A nanobody against a bacterial DNA repair protein

The target is a DNA repair protein from Pseudomonadota, possibly a single domain of it. Its site spans a pair of strands, the adjoining loops and one face of a helix, mixing hydrophobic patches with charged groups.

Target sequence: MNNVIEINGEKAVIAFDPEIQMLRGEFVGLNGGADFYAESVHALIEEGSKSLTVYLEMCREKGIEPRRKFSGRFNVRLDPDDHAAAVIAAAAAGKSLNEWIVRAIREAAE

Starting nanobody: QVQLVESGGGLVQPGRSLRLSCAASGYTFLIPLMAWYRQAPGKQRELVASIAGSGYTKYADSVKGRFTISRDNGKNTVYLQMNSLKPEDTAVYYCNVVRRNYWGQGTQVTVSS

Modelled complex:
């Protein structure tokens, strides 16, 4: 993914925020928000590191788990036609629906 | 639910100071970008100052050098210190989380002799 960076082992999505006319970073995988802002990519990385540090210190102080846990299990609601198309595609590839979806997710997330 | 409550407004003479407070509830350990906005009668709401969880600040040109935004993450409270107040600073002041719609009633600041 082209708009994802890693700061101190945590992944963040970067986008331009037109309301404040700055670059915005948003950590994905935390139990809370530690969003960060700057006017350049270099400064944004520095601000992300500072914001993460503040967040982690607050979590430790309050005894809160800072990171989300991902079980690998979730439910998805699909249009019936898309559901059928996925079943057919999986069968054609010799895969279970689960295996096919896992690969599709991996390829889309590259 | 997040609720934001502004306080500290009032009527003051030009050149005086006020300190506004914004207390947030419903936000646990989150460190969002917080901002003060203001809206004068007949005008659009404008961004006055913002502060990130890291302490990074940004100000509108009209208030630079006169206003200071600060935050206390432990209390989920954001402050706006307004020095050298001018009649054109007269407005209802609101705090909010940037990109959110948690608008409250605001606090009135009136600067006049």
């Amino acid at each position: 993914m082209n708009n994802v960076i890693e700061i101190n082992g945590e992944k963040a999505v970067i986008a331009f925020d037109p309301e404040i006319q700055m670059l915005r970073g948003e950590f994905v995988g935390l139990n809370g928000g530690a969003d960060f802002y700057a006017e350049s990519v270099h400064a944004l990385i520095e601000e992300g590191s500072k914001s993460l540090t503040v967040y982690l210190e607050m979590c430790r102080e309050k005894g809160i788990e800072p990171r989300r846990k991902f079980s690998g299990r979730f439910n998805v609601r699909l249009d019936p036609d898309d559901h059928a198309a996925a079943v057919i595609a999986a069968a054609a590839a010799g895969k279970s629906l689960n295996e096919w979806i896992v690969r599709a997710i991996r390829e889309a997330a590259e | 639910q997040v609720q934001l409550v502004e306080s500290g407004g009032g009527l003051v003479q030009p050149g005086r100071s006020l300190r506004l407070s914004c207390a947030a509830s419903g936000y646990t350990f989150l460190i969002p970008l917080m901002a003060w906005y203001r809206q004068a009668p007949g005008k659009q709401r404008e961004l006055v100052a913002s502060i990130a969880g890291s302490g990074y600040t940004k100000y509108a040109d009209s208030v630079k050098g006169r206003f200071t935004i600060s935050r206390d993450n432990g209390k989920n409270t954001v402050y706006l210190q307004m020095n050298s107040l001018k009649p054109e600073d007269t407005a209802v002041y609101y705090c909010n989380v940037v990109r959110r719609n948690y608008w409250g009633q605001g606090t009135q600041v009136t600067v006049s002799s």

All structures and outcomes here are computed, with each verdict on binding resting on a predicted interface and none on measurement. Numbering runs sequentially along each chain, without an antibody scheme, and residues are the binder's unless assigned to the target.

Initially, I31 in CDR1 lies against the target helix, and L33 rests on target Y37. In CDR2, S54 hydrogen-bonds to target E47, Y56 touches target M22, and K58 pairs with target E39. CDR3 places V98 on target I20 and R99 between target D17 and R24. Each candidate is compared with the reference, the best design so far.

F29->I/L30->G/I31->L/L33->Q is predicted to be tolerated. Position 29 moves from target I64 to G32, and glycine gives up the packing at 30. L31 keeps the backbone hydrogen bond to target G33 but, on the helix, holds only V54. Q33 still lies on target Y37. CDR1 seems to have some latitude, and the reference stays.

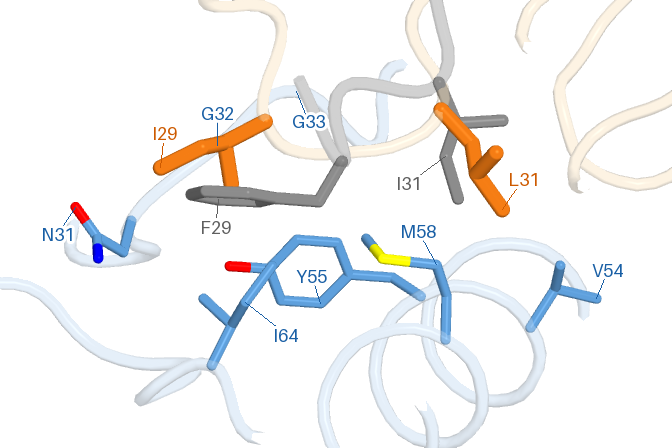
I31->L and F29->I near target G32, G33 and V54, with old side chains gray, new ones orange and target residues blue. These views use one predicted model apiece and draw its polar contacts as dashes; some don't hold up in repeat predictions, and the text doesn't count them.

F29->M/K58->R leaves predicted binding about the same and is not adopted. Flexible methionine adds target G32, Y55 and M58 to the I64 contact, while I31 loses much of its hold. R58 preserves the salt bridge to target E39 but drops the hydrogen bond to the target I20 backbone. Gains and losses may cancel.

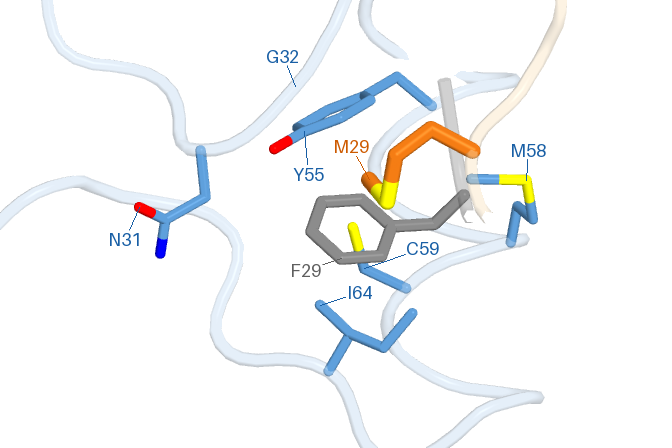
F29->M with target G32, Y55, M58 and I64.

I31->L/V98->I gives a better predicted binder and becomes the reference. The larger I98 stays on target I20, Y56 gains target A38, and K58 bonds to the target Q21 backbone. L31, however, has no stable contact, unlike its predecessor. Closer seating on the strands may compensate, though neither change can be credited alone.

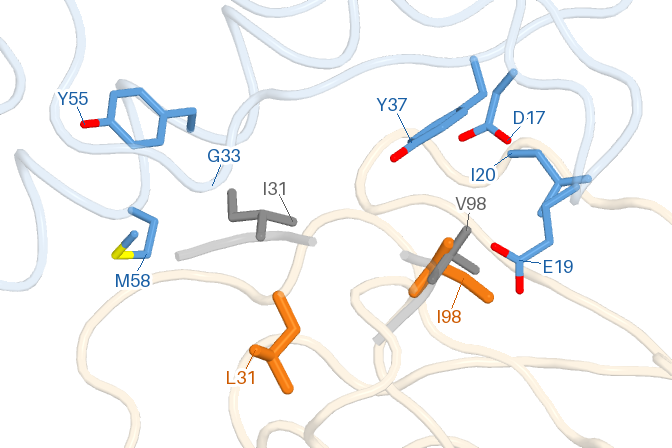
I31->L and V98->I with target I20, G33, Y55 and M58.

L30->Y/S50->K is predicted to be damaging and is discarded. Both positions previously only grazed the target; now Y30 packs against target A34, S51 and V54, and K50 against target M22. Yet Y56 loses target A38 and E47, and K58 its bond to target I20. The added bulk plausibly unseats CDR2.

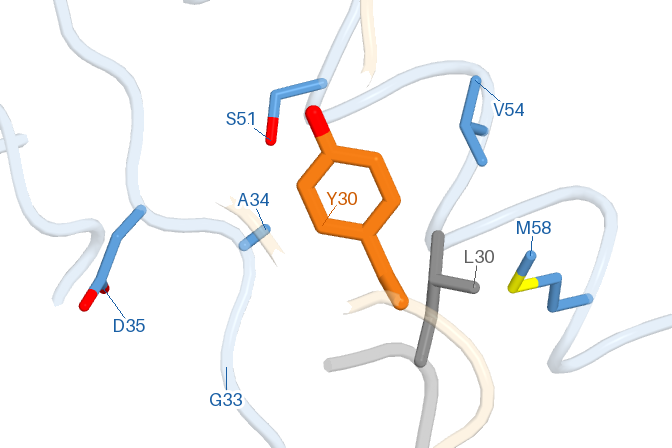
L30->Y with target A34, S51 and V54.

With Y27->P/I98->P, the prediction is essentially unchanged, as is the reference. Position 27 gives up only a faint touch on target G33. Proline still covers target I20, now joined by L33, suggesting that this patch accepts several nonpolar shapes.

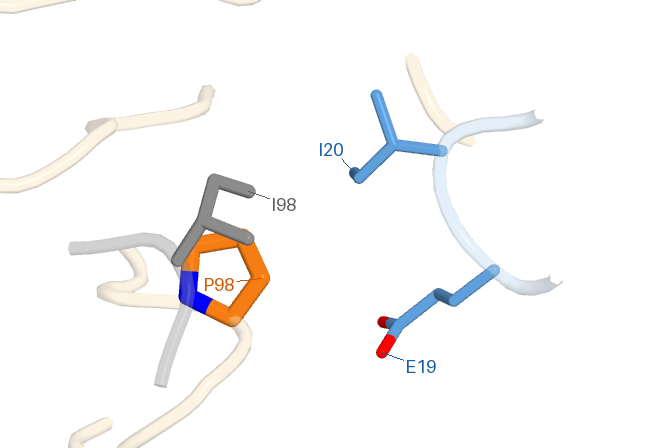
I98->P beside target E19 and I20.

L30->G/P32->A/L33->R/I98->V makes a far poorer predicted binder and is rejected. No reliable binding geometry emerges, so new contacts cannot be read. In the reference, P32 sits on target G33 and D35, L33 on target Y37, and I98 on target I20. Glycine at 30 and valine at 98 have both been accommodated before, which casts suspicion on the middle two changes.

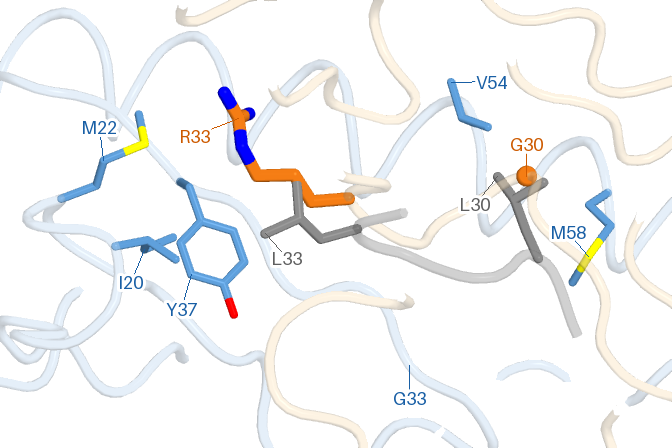
L33->R and L30->G with target M22, G33, Y37 and V54.

Y27->R/A52->S is predicted to be advantageous, and both changes are carried forward. R27 makes no lasting contact, where tyrosine made little. Position 52, formerly clear of the target, now brushes target Y37 and E47, and Y56 gains a hydrogen bond to target E39. A small hydroxyl may suit this polar edge, but the direct contacts explain little.

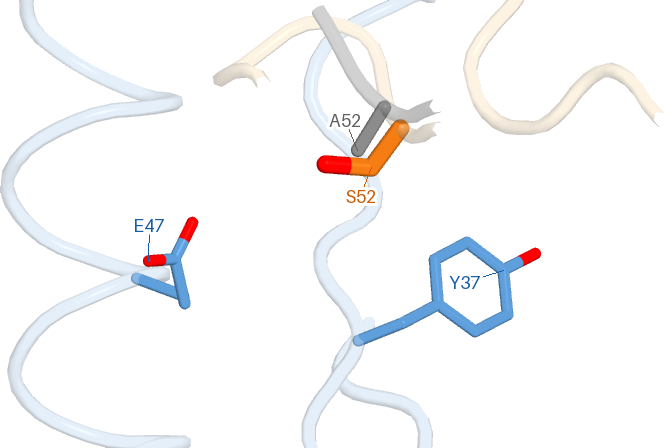
A52->S near target Y37 and E47.

L30->R/S52->D is predicted to be severely damaging and is dropped; the model cannot place the nanobody with confidence. L30 had come to rest on target G33 and Y55, a surface likely to prefer leucine to a charge. Aspartate at 52 would sit near target E47, where repulsion is plausible.

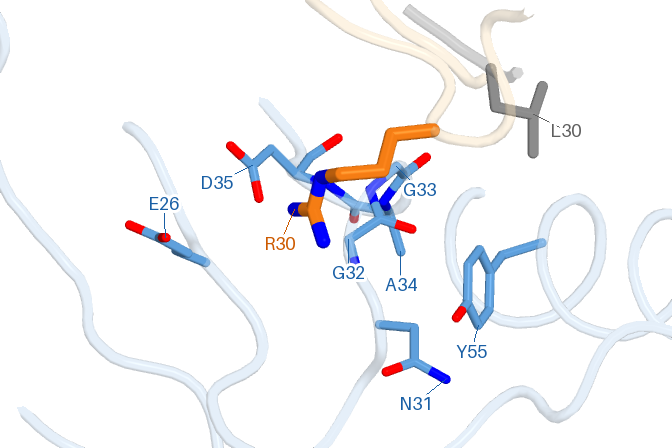
L30->R laid onto the earlier pose, with target G32, G33 and Y55.

P32->A/L33->R yields a poorer predicted binder, so the reference stands. Alanine scarcely reaches target D35, on which proline packed. R33 retains target Y37 but loses target M22, and Y56 loses its packing on target Y37 and its bond to the target E39 backbone. Since glutamine was tolerated at 33, arginine's length or charge may be the difficulty, although the change at 32 could contribute.

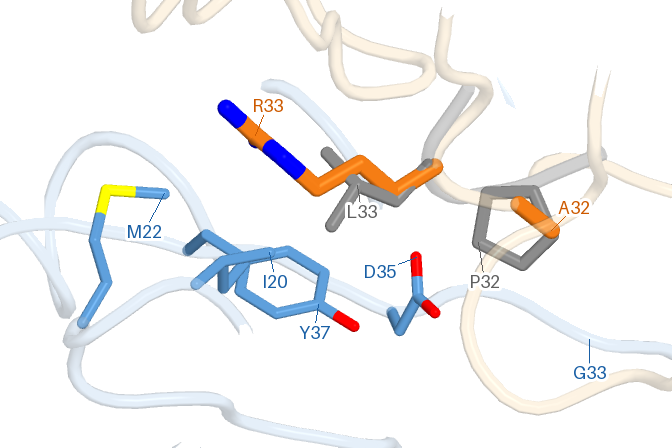
L33->R and P32->A with target M22, D35 and Y37.

Predicted binding improves with S54->T/T57->I, which becomes the reference. Threonine keeps serine's hydrogen bond to target E47 and its packing on target K50 and S51, while adding a methyl group. I57 just grazes target E39, where threonine had no stable contact. L31 now packs on target S51 and bonds to the target G33 backbone, so the benefit may be partly indirect.

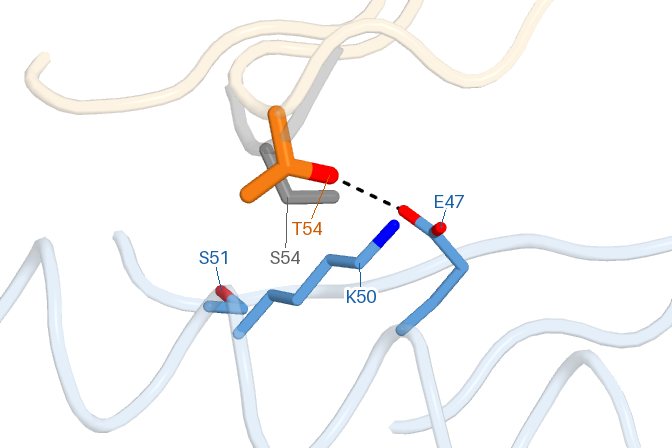
S54->T with target E47, K50 and S51.

T54->D/R99->Y is a much poorer predicted binder, lacks a dependable pose and is set aside. Aspartate replaces a hydrogen-bond donor to target E47 with a like charge. Tyrosine removes a positive charge beside target R24 but introduces a rigid ring. Either could be responsible, with repulsion at 54 the simpler inference.

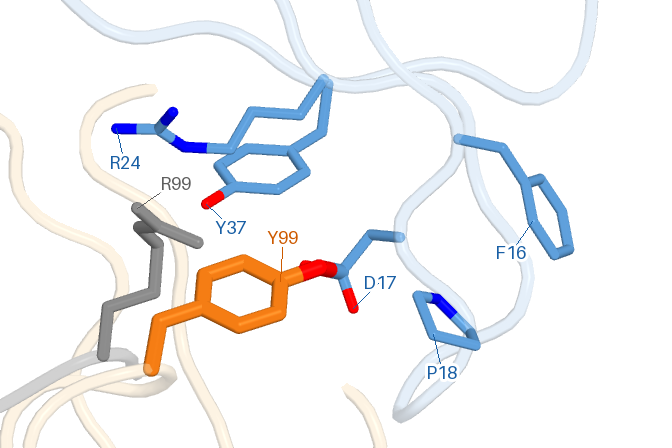
R99->Y with target D17, R24 and Y37.

The candidate L33->Y/S52->D/I57->L/R99->Y is predicted to be strongly damaging, and again no credible complex forms. It puts a ring where L33 fitted against target M22 and Y37, and alters the marginal contact at 57. D52 and Y99 have each appeared in another heavy loss, but neither is isolated. The reference is retained.

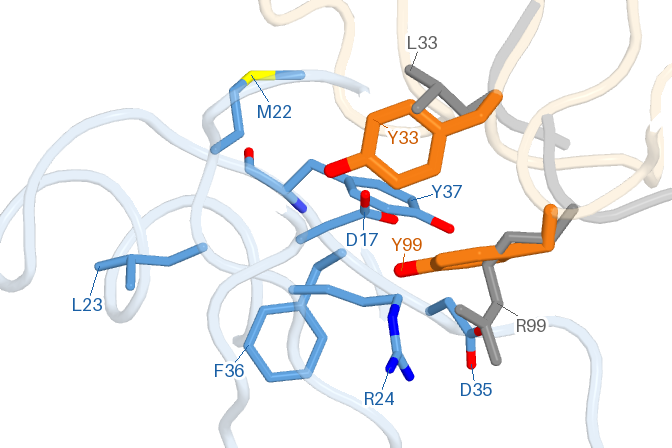
R99->Y and L33->Y laid onto the earlier pose, with target M22, R24 and Y37.

L30->Y/K58->Y sharply worsens predicted binding and is not kept. Its pose is too uncertain to interpret. In the reference, L30 packs on target Y55, M58 and K62, and K58 bonds to the backbone of target I20 and Q21 near E39. Tyrosine lacks the flexible positive tip shared by lysine and the tolerated arginine, and may also crowd position 30.

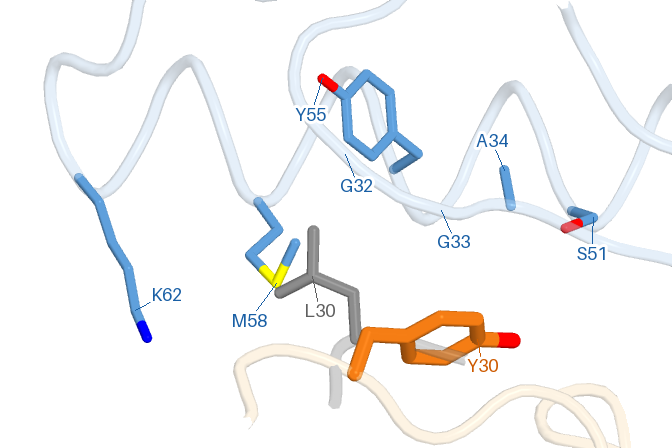
L30->Y with target Y55, M58 and K62.

For L31->R/Y56->L, the predicted damage is large, no trustworthy pose remains, and the reference holds. L31 had packed on target S51, V54 and Y55, an uncharged patch probably ill suited to arginine. Y56 had touched target M22, Y37, A38, E39 and E47, hydrogen-bonding to E39. Leucine offers neither that broad ring nor a hydroxyl.

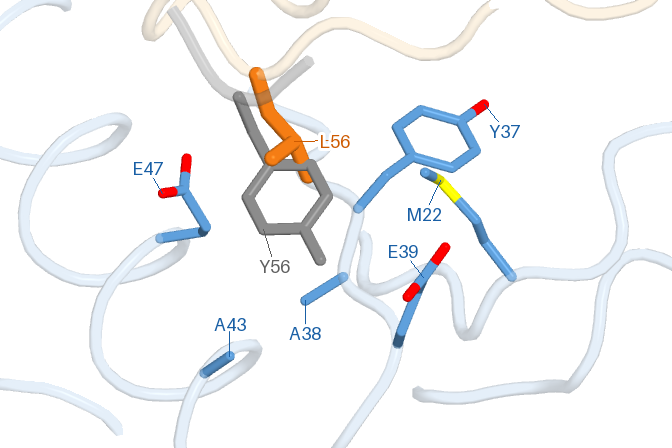
Y56->L with target M22, Y37, A38, E39 and E47.

P32->L/I51->T/R99->G/N101->G is a better predicted binder and takes over as the reference, in a shifted pose. Previously without stable contacts, position 32 now packs on target G33, and 51 bonds through its backbone to target Y37. G99 removes the positive charge next to target R24, while 101 stays out of contact. L31 gains a backbone bond to target D35, and L33 exchanges target M22 for R24 and D35. Reduced repulsion and freer loops may allow this seating, but the contributions cannot be separated.

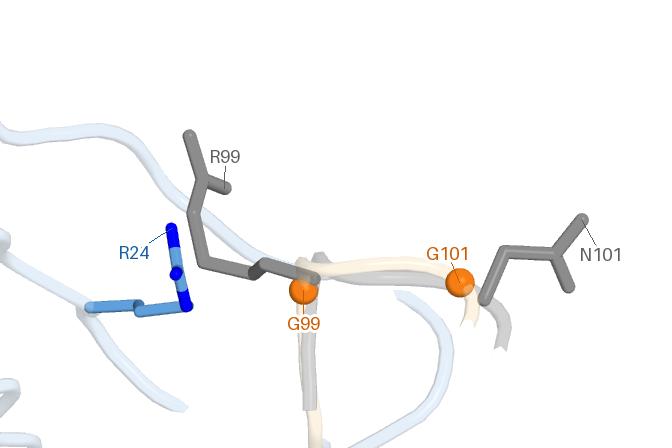
R99->G and N101->G near target R24, with the old binder laid onto the new pose.

F29->Y/L31->A is predicted to be heavily damaging and is rejected. Y29 packs on target G32 and G33, where phenylalanine only brushed G33. A31 touches just target A34, losing the backbone bonds to target G33 and D35 and the packing on target V54, Y55 and M58. L33 also loses several contacts. Alanine is probably too short to brace CDR1 against the helix.

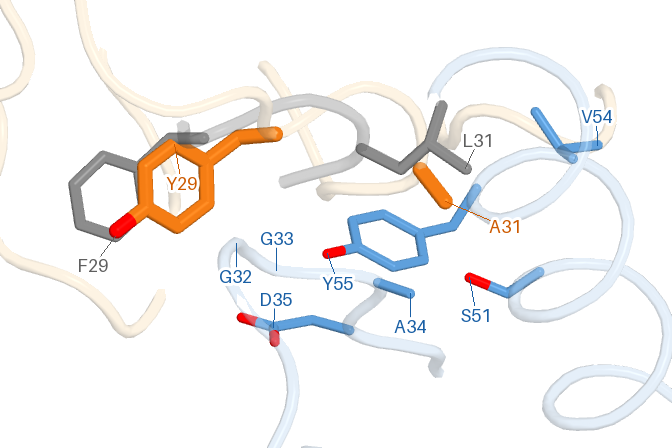
L31->A and F29->Y with target G32, G33, A34, V54 and Y55.

The best design overall carries Y27->R/I31->L/P32->L/I51->T/A52->S/S54->T/T57->I/V98->I/R99->G/N101->G. It is a far better predicted binder than the start, although its modelled interface is only moderately confident.

Final nanobody: QVQLVESGGGLVQPGRSLRLSCAASGRTFLLLLMAWYRQAPGKQRELVASTSGTGYIKYADSVKGRFTISRDNGKNTVYLQMNSLKPEDTAVYYCNVIGRGYWGQGTQVTVSS

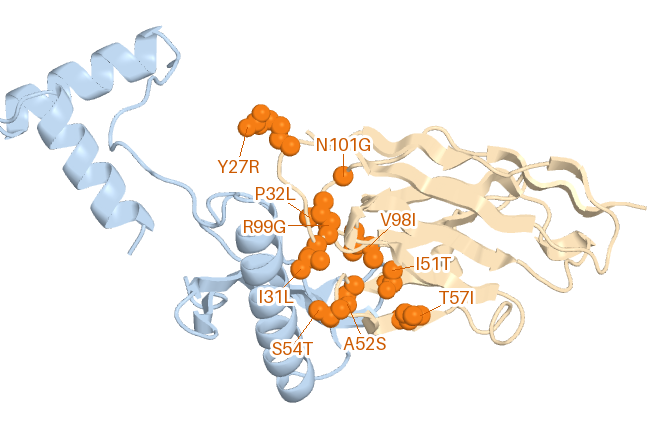
The final complex, with the target pale blue, the binder pale orange and side chains differing from the start as orange spheres.

For this target, the predictions favor aliphatic side chains in CDR1: leucine or isoleucine at 31 against target V54, Y55 and M58, with backbone bonds to the neighboring loop, and leucine at 33 on target Y37. In CDR2 they favor a small neutral residue at 52, a hydroxyl at 54 for target E47, tyrosine at 56 across target M22, Y37 and A38, and a flexible positive residue at 58 near the target I20 backbone. CDR3 is best served by a nonpolar residue at 98 on target I20, and perhaps glycine at 99 beside target R24. They disfavor aspartate at 52 or 54, arginine at 30, 31 or 33, alanine at 31, leucine at 56, lysine at 50, and tyrosine at 30, 33, 58 or 99. Because every candidate combines changes, these preferences remain inferences.